The target is the histone-like protein from Bundooravirus.

Target sequence: MAKYITRQITQTKVEAHIVKMNEDGTMIAEPIEPIVLEGNVSADKAQQKLNQLRKGDSPATVSKVEPTTDYYRMETTKFAELGEKIEAPEKTEQAV

Starting nanobody, numbered sequentially along its chain: QVQLVESGGGSVQAGGSLRLSCAASGSIYRIAVIGWFRQAPGKEREGVAALSTNSGKAYYANSVKGRFTVSLDNAKNTVYLQMNSLKPEDTALYYCAAHTPLYSGNENEALFGYWGQGTQVTVSA

Modelled complex:
């Protein structure tokens, strides 16, 4: 018999930029490709991760962090796959 | 919240040197870039130099390259602008400014959310 649970997956999209100076002394923000981090990551933690990833290169500054949470119905009696994506339940009872 | 205080301005003859300081306090761990700007009478404020506080990478406007140097003293939470071979054209009110994460200005001084009050530099012929 199949049994189901609701699984929550949270990720944080991190948008960032490089501050550069043009020849005339004008400073600009040039966007870089966003990264995605596991979990709900604060701007401070995201900045620390960016600093690590860009060590020895042009430093990047976090512009925006956008956490999102998706919910999946998972069948507990089978080897784990996320199963069907669902709308957020009225009460979220468990996290894995 | 970040506070910035400039110091070290003054009067000097052409060819002389001055060192400006930008002392930071408050949530200084959030500062990603310190920028130096200047404004001469009757002119718009212009970027002079910038320093990434994470990597130590520095940027300079062409008008000051080779004469000005930015540096960071982490122990004192202070960024310096060393100005050598000063010219009368360098006479201006000098500001330091801070760029932090999540600040979304589009360019130049609009990128900087925190500003000092300025320090005057006067270079006589």

All structures and outcomes here are computed predictions, and none has been checked by experiment.

Q: What happens when G35P replaces a glycine in the binder's CDR1 with proline?

A: The swap is expected to hurt. G35 only grazes target M27, and with proline the binder cannot be placed reliably on the target. Proline restricts the backbone and removes an amide hydrogen, so it may disturb the nanobody's local fold. The starting sequence remains the working design, on which the next mutant is built.

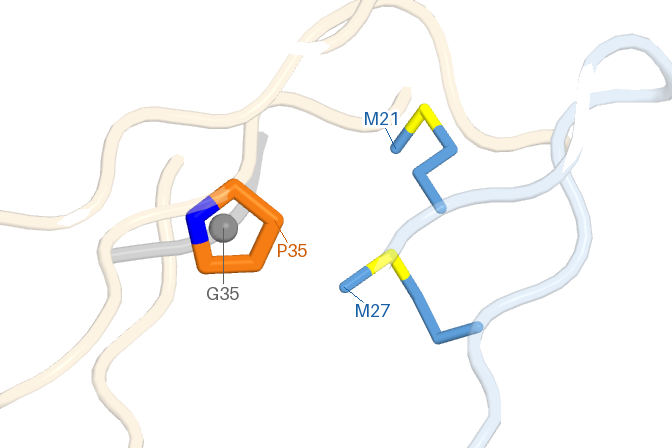
G35P near target M21 and M27, with the old side chain in gray, the new one in orange and target residues in blue. In every panel, a dashed line is a polar contact in that particular model; some don't hold up in repeat predictions, and the text doesn't count them.

Q: How does S52D, which puts a negative charge into CDR2, fare?

A: It scores about level with the working design and is not kept. Aspartate rests against target P59 just as serine does. Nearby, binder N54 loses its hydrogen bond to target N51, at little apparent cost.

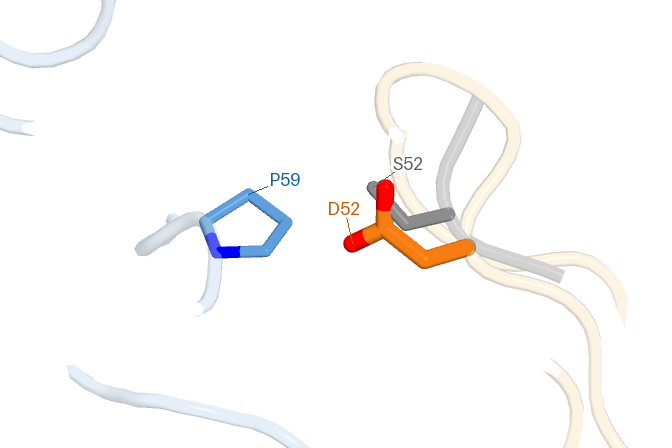
S52D beside target P59.

Q: What does Y29H, a smaller ring in CDR1, do?

A: Predicted binding is essentially unchanged. Y29 brushes target D44, whereas histidine finds no lasting partner. Binder S52 also slips off target P59, and binder E107 off target I28, which suggests that neither contact is crucial. The working design stays as it is.

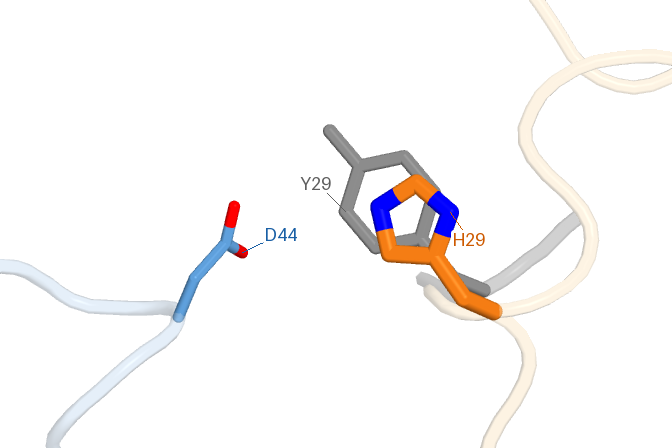
Y29H near target D44.

Q: What comes of pairing A32T in CDR1 with H99N in CDR3?

A: The pair is computed to be roughly neutral and is set aside. Originally, A32 leans on target T61, while H99 hydrogen-bonds to target H17 and lies against V19 and T61. In the mutant, both new side chains hydrogen-bond to T61, and N99 keeps the H17 bond but leaves V19.

Elsewhere, binder S104, E107 and L111 pick up target S63, T26 and A29 respectively, while binder P101 loses T61. Extra hydrogen bonds need not bring a net gain, since polar groups must give up water to form them.

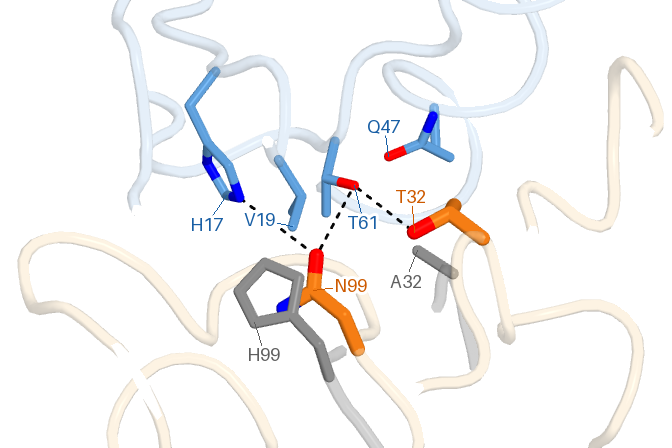
H99N and A32T with target H17, V19, Q47 and T61.

Q: Suppose S52I in CDR2 and E107F in CDR3 both turn polar residues hydrophobic. What follows?

A: The mutant scores below the working design and is dropped. S52 lies against target P59 and E107 against target I28, so hydrophobic replacements might look suitable, yet no dependable binding arrangement emerges. Added bulk could be the trouble, but the blame cannot be assigned to either swap alone.

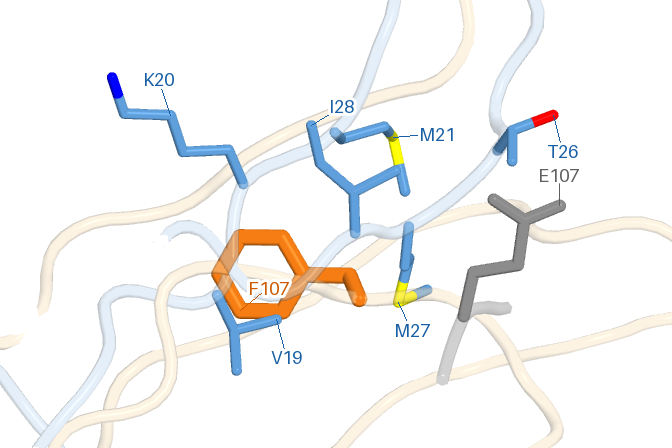
E107F, overlaid on the earlier design's pose, with target V19, K20, M21, T26, M27 and I28.

Q: How does the binder respond to H99T, a threonine in CDR3?

A: Predicted binding is much weaker, so H99 stays. Histidine spans target H17, V19 and T61, whereas the threonine mutant has no trustworthy placement. Asparagine is tolerated here, at least alongside A32T, so the position may need a polar group that reaches farther than short, branched threonine allows.

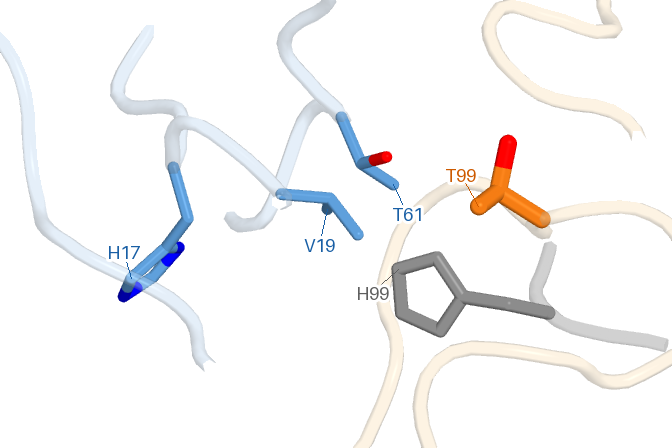
H99T with target H17, V19 and T61.

Q: What is the effect of F112Q, which trades a CDR3 aromatic ring for an amide?

A: It is computed to be highly unfavorable and is discarded. F112 presses against target M27, as do binder F37, A50 and L111. With glutamine, the modelled complex becomes uncertain. A polar amide is probably a poor substitute in the hydrophobic pocket that receives this methionine.

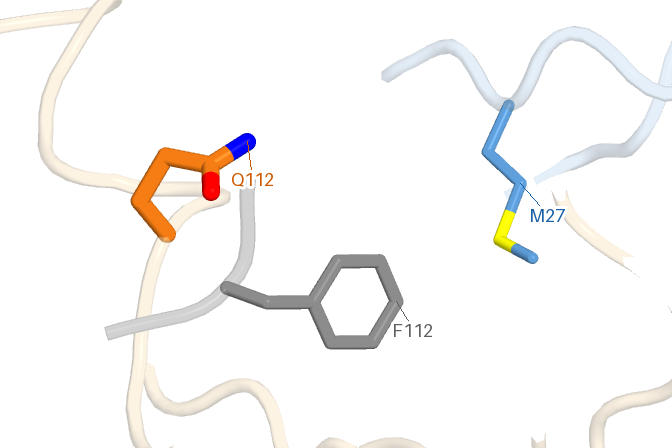
F112Q, overlaid on the earlier design's pose, beside target M27.

Q: What about Y29K, which places a positive charge in CDR1?

A: This swap is expected to help, and the mutant becomes the working design. Tyrosine's glancing contact with target D44 gives way to a lysine with no stable partner. The new contacts appear in CDR3, where N106 forms a backbone hydrogen bond with target A29 and L111 settles against the same residue. Binder S52 loses target P59.

Histidine at position 29 is neutral in outcome, so simply removing tyrosine seems insufficient. Longer-range attraction between lysine and the acidic D44 is plausible, but the contacts do not establish it.

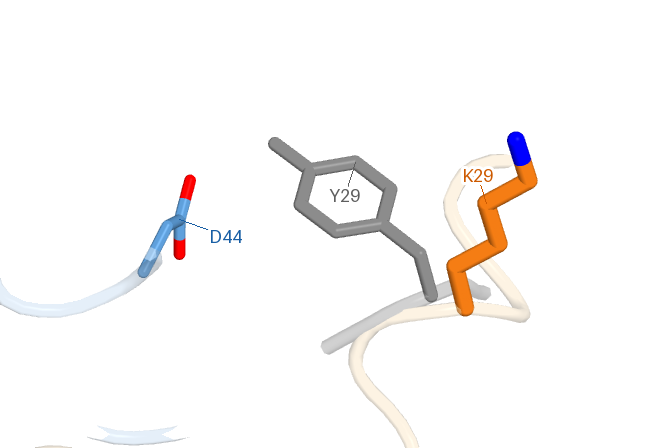
Y29K near target D44.

Q: Does V33I, which adds a carbon to a CDR1 side chain, change the picture?

A: The mutant scores about the same as the working design and is not adopted. Isoleucine covers target V19 as valine does. Binder R30 gains a salt bridge with target D44, and binder L102 reaches target K64, without a clear overall benefit.

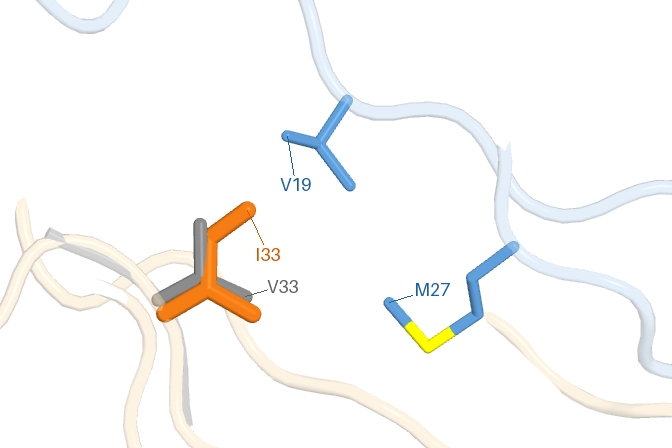
V33I with target V19 and M27.

Q: And what does S55N, a longer polar side chain in CDR2, bring?

A: Predicted binding holds steady, and the working design is unchanged. Serine and asparagine both sit against target P59. The salt bridge from binder R30 to target D44 appears here too, again without a clear gain.

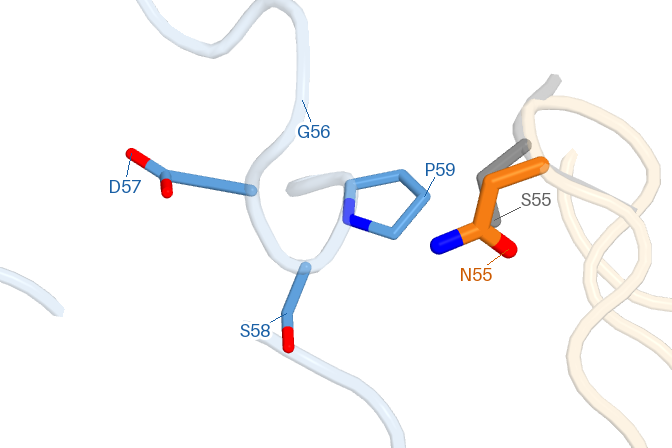
S55N with target G56, D57, S58 and P59.

Q: What happens when V33I and S55N are made together?

A: Predicted binding is stronger, and both swaps join Y29K in the working design. I33 still meets target V19, and N55 still meets target P59. Binder R30 bridges to target D44, binder L102 touches target K64, and binder L111 now also reaches V19.

That last contact is gained by neither single mutant, so a snugger fit around V19 may explain the result. Swaps that are neutral separately can be favorable together.

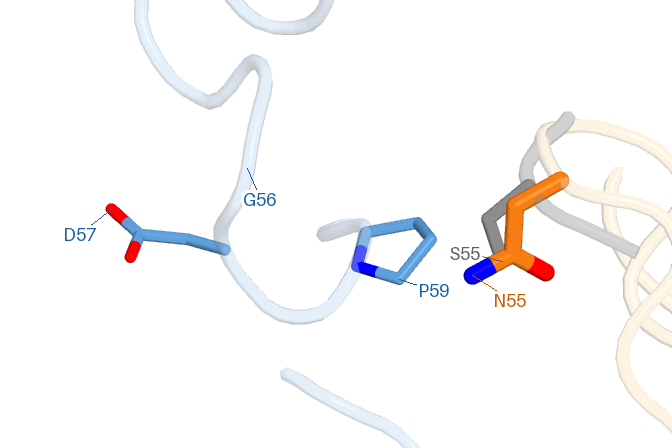
S55N in the double mutant, with target G56, D57 and P59.

Q: How does L111Y, an aromatic side chain in CDR3, compare?

A: It scores far below the working design and is rejected. L111 nestles among target V19, M27, I28 and A29, while the tyrosine mutant settles into no convincing arrangement. The likely reason is that a long, rigid ring with a polar tip does not fit a hydrophobic space that suits leucine.

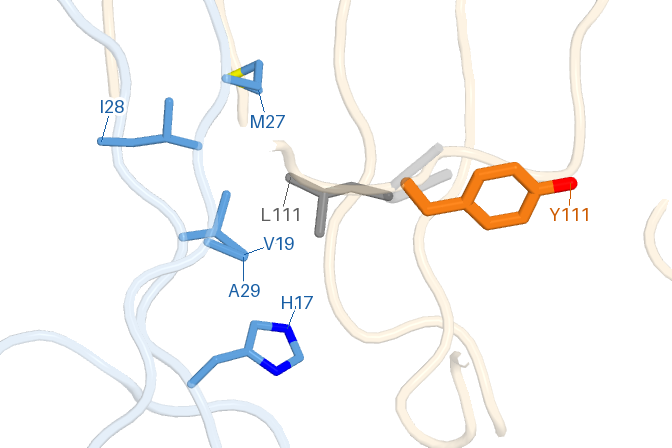
L111Y with target H17, V19, M27, I28 and A29.

Q: What follows from S104V, which makes a small CDR3 residue hydrophobic?

A: The swap is computed to make little difference and is left out. S104 only skims target H17 and S63, and valine has no persistent contact. Binder L102 loses target K64. Position 104 seems peripheral, offering valine little surface to bury itself against.

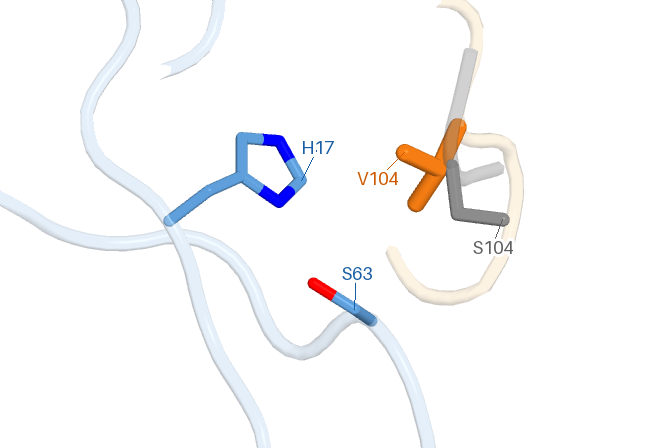
S104V near target H17 and S63.

Q: What does N106W, a large indole in CDR3, do?

A: It is expected to hurt, so N106 is retained. The backbone hydrogen bond with target A29 survives, and binder A32 even gains contact with target T61. These contacts do not explain the decline. Possibly tryptophan adds exposed hydrophobic bulk at a position that meets the target through its main chain.

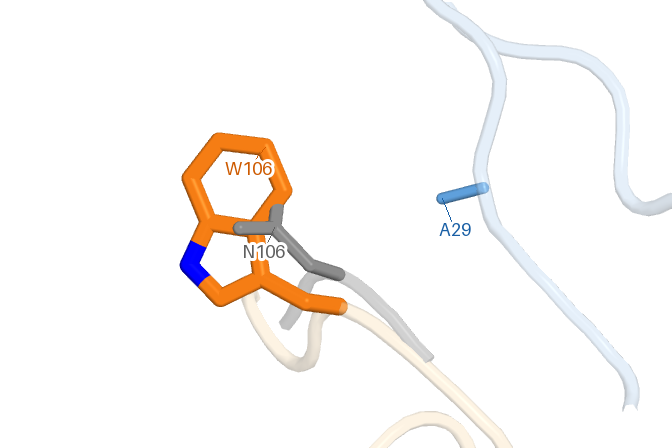
N106W beside target A29.

Q: How do the CDR3 swaps N108I and L111W fare as a pair?

A: They are computed to be strongly unfavorable, and neither is kept. N108 touches target T26 and hydrogen-bonds to the backbone of M27; isoleucine merely rests against M27. W111 retains target V19 and A29 and adds H17, but gives up leucine's hold on M27 and I28.

The binder shifts, separating its N54, N55 and L102 from target N51, P59 and K64 respectively. Crowding at position 111 would agree with L111Y, although the hydrogen bonds lost at position 108 may matter too.

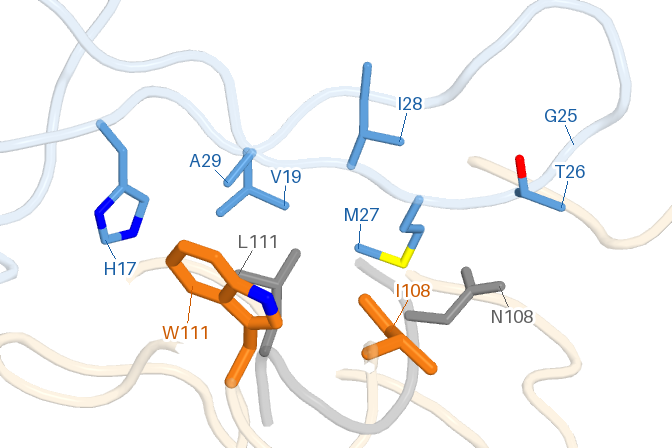
L111W and N108I with target H17, V19, G25, T26, M27, I28 and A29.

Q: What happens when E107S replaces a CDR3 glutamate with serine?

A: Predicted binding is much stronger, and the swap enters the working design. Glutamate lies against target I28, whereas serine makes no regular contact. Elsewhere, binder framework residue G47 gains a backbone hydrogen bond with target G25, binder Y59 meets target K20, and binder H99 switches its hydrogen bond from target H17 to T61. Binder A50 and N106 lose their links to target M27 and A29 respectively.

Removing a charged, fairly long side chain from beside hydrophobic I28 may let the binder seat itself better. Phenylalanine also removes the charge, yet scores lower alongside S52I, so small size may matter, though that double mutant cannot settle the point.

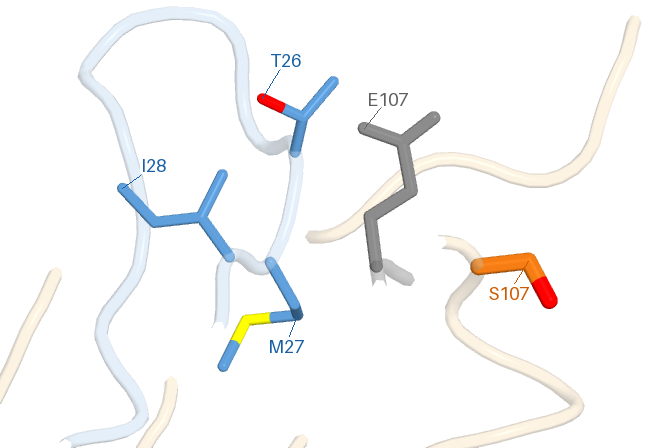
E107S with target T26, M27 and I28.

The best design overall carries Y29K, V33I, S55N and E107S. It scores far above the start, and its interface is predicted with confidence.

Final sequence: QVQLVESGGGSVQAGGSLRLSCAASGSIKRIAIIGWFRQAPGKEREGVAALSTNNGKAYYANSVKGRFTVSLDNAKNTVYLQMNSLKPEDTALYYCAAHTPLYSGNSNEALFGYWGQGTQVTVSA

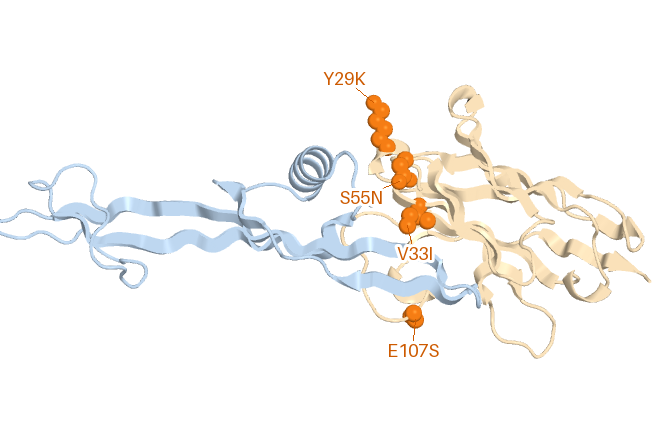
The whole final complex, with the target in pale blue, the binder in pale orange and side chains that differ from the start as orange spheres.

The predictions favor a binder that fits closely around target M27 and V19. Binder F37, L111 and F112 supply hydrophobic side chains around M27, N108 hydrogen-bonds to its backbone, and I33 covers V19. Binder position 99 appears to need a polar side chain with enough reach, such as histidine, beside target T61. Binder P101 and L102 extend the interface to target Q47 and A43, with L102 also pairing with the backbone of V62.

Around this core, binder R30 forms a salt bridge with target D44, and binder N54 and N55 rest on target P59. Binder Y59, N62 and G47 engage the target stretch from K20 to G25. The favored substitutions in the binder are lysine at 29, a small uncharged serine at 107, and isoleucine at 33 together with asparagine at 55.

The predictions argue against proline at binder position 35, threonine at 99, tryptophan at 106, large aromatic rings at 111, glutamine at 112, and bulky hydrophobic residues at 52 and 107 together. They favor preserving the fit around target M27 while adjusting size and charge at the edges of the interface.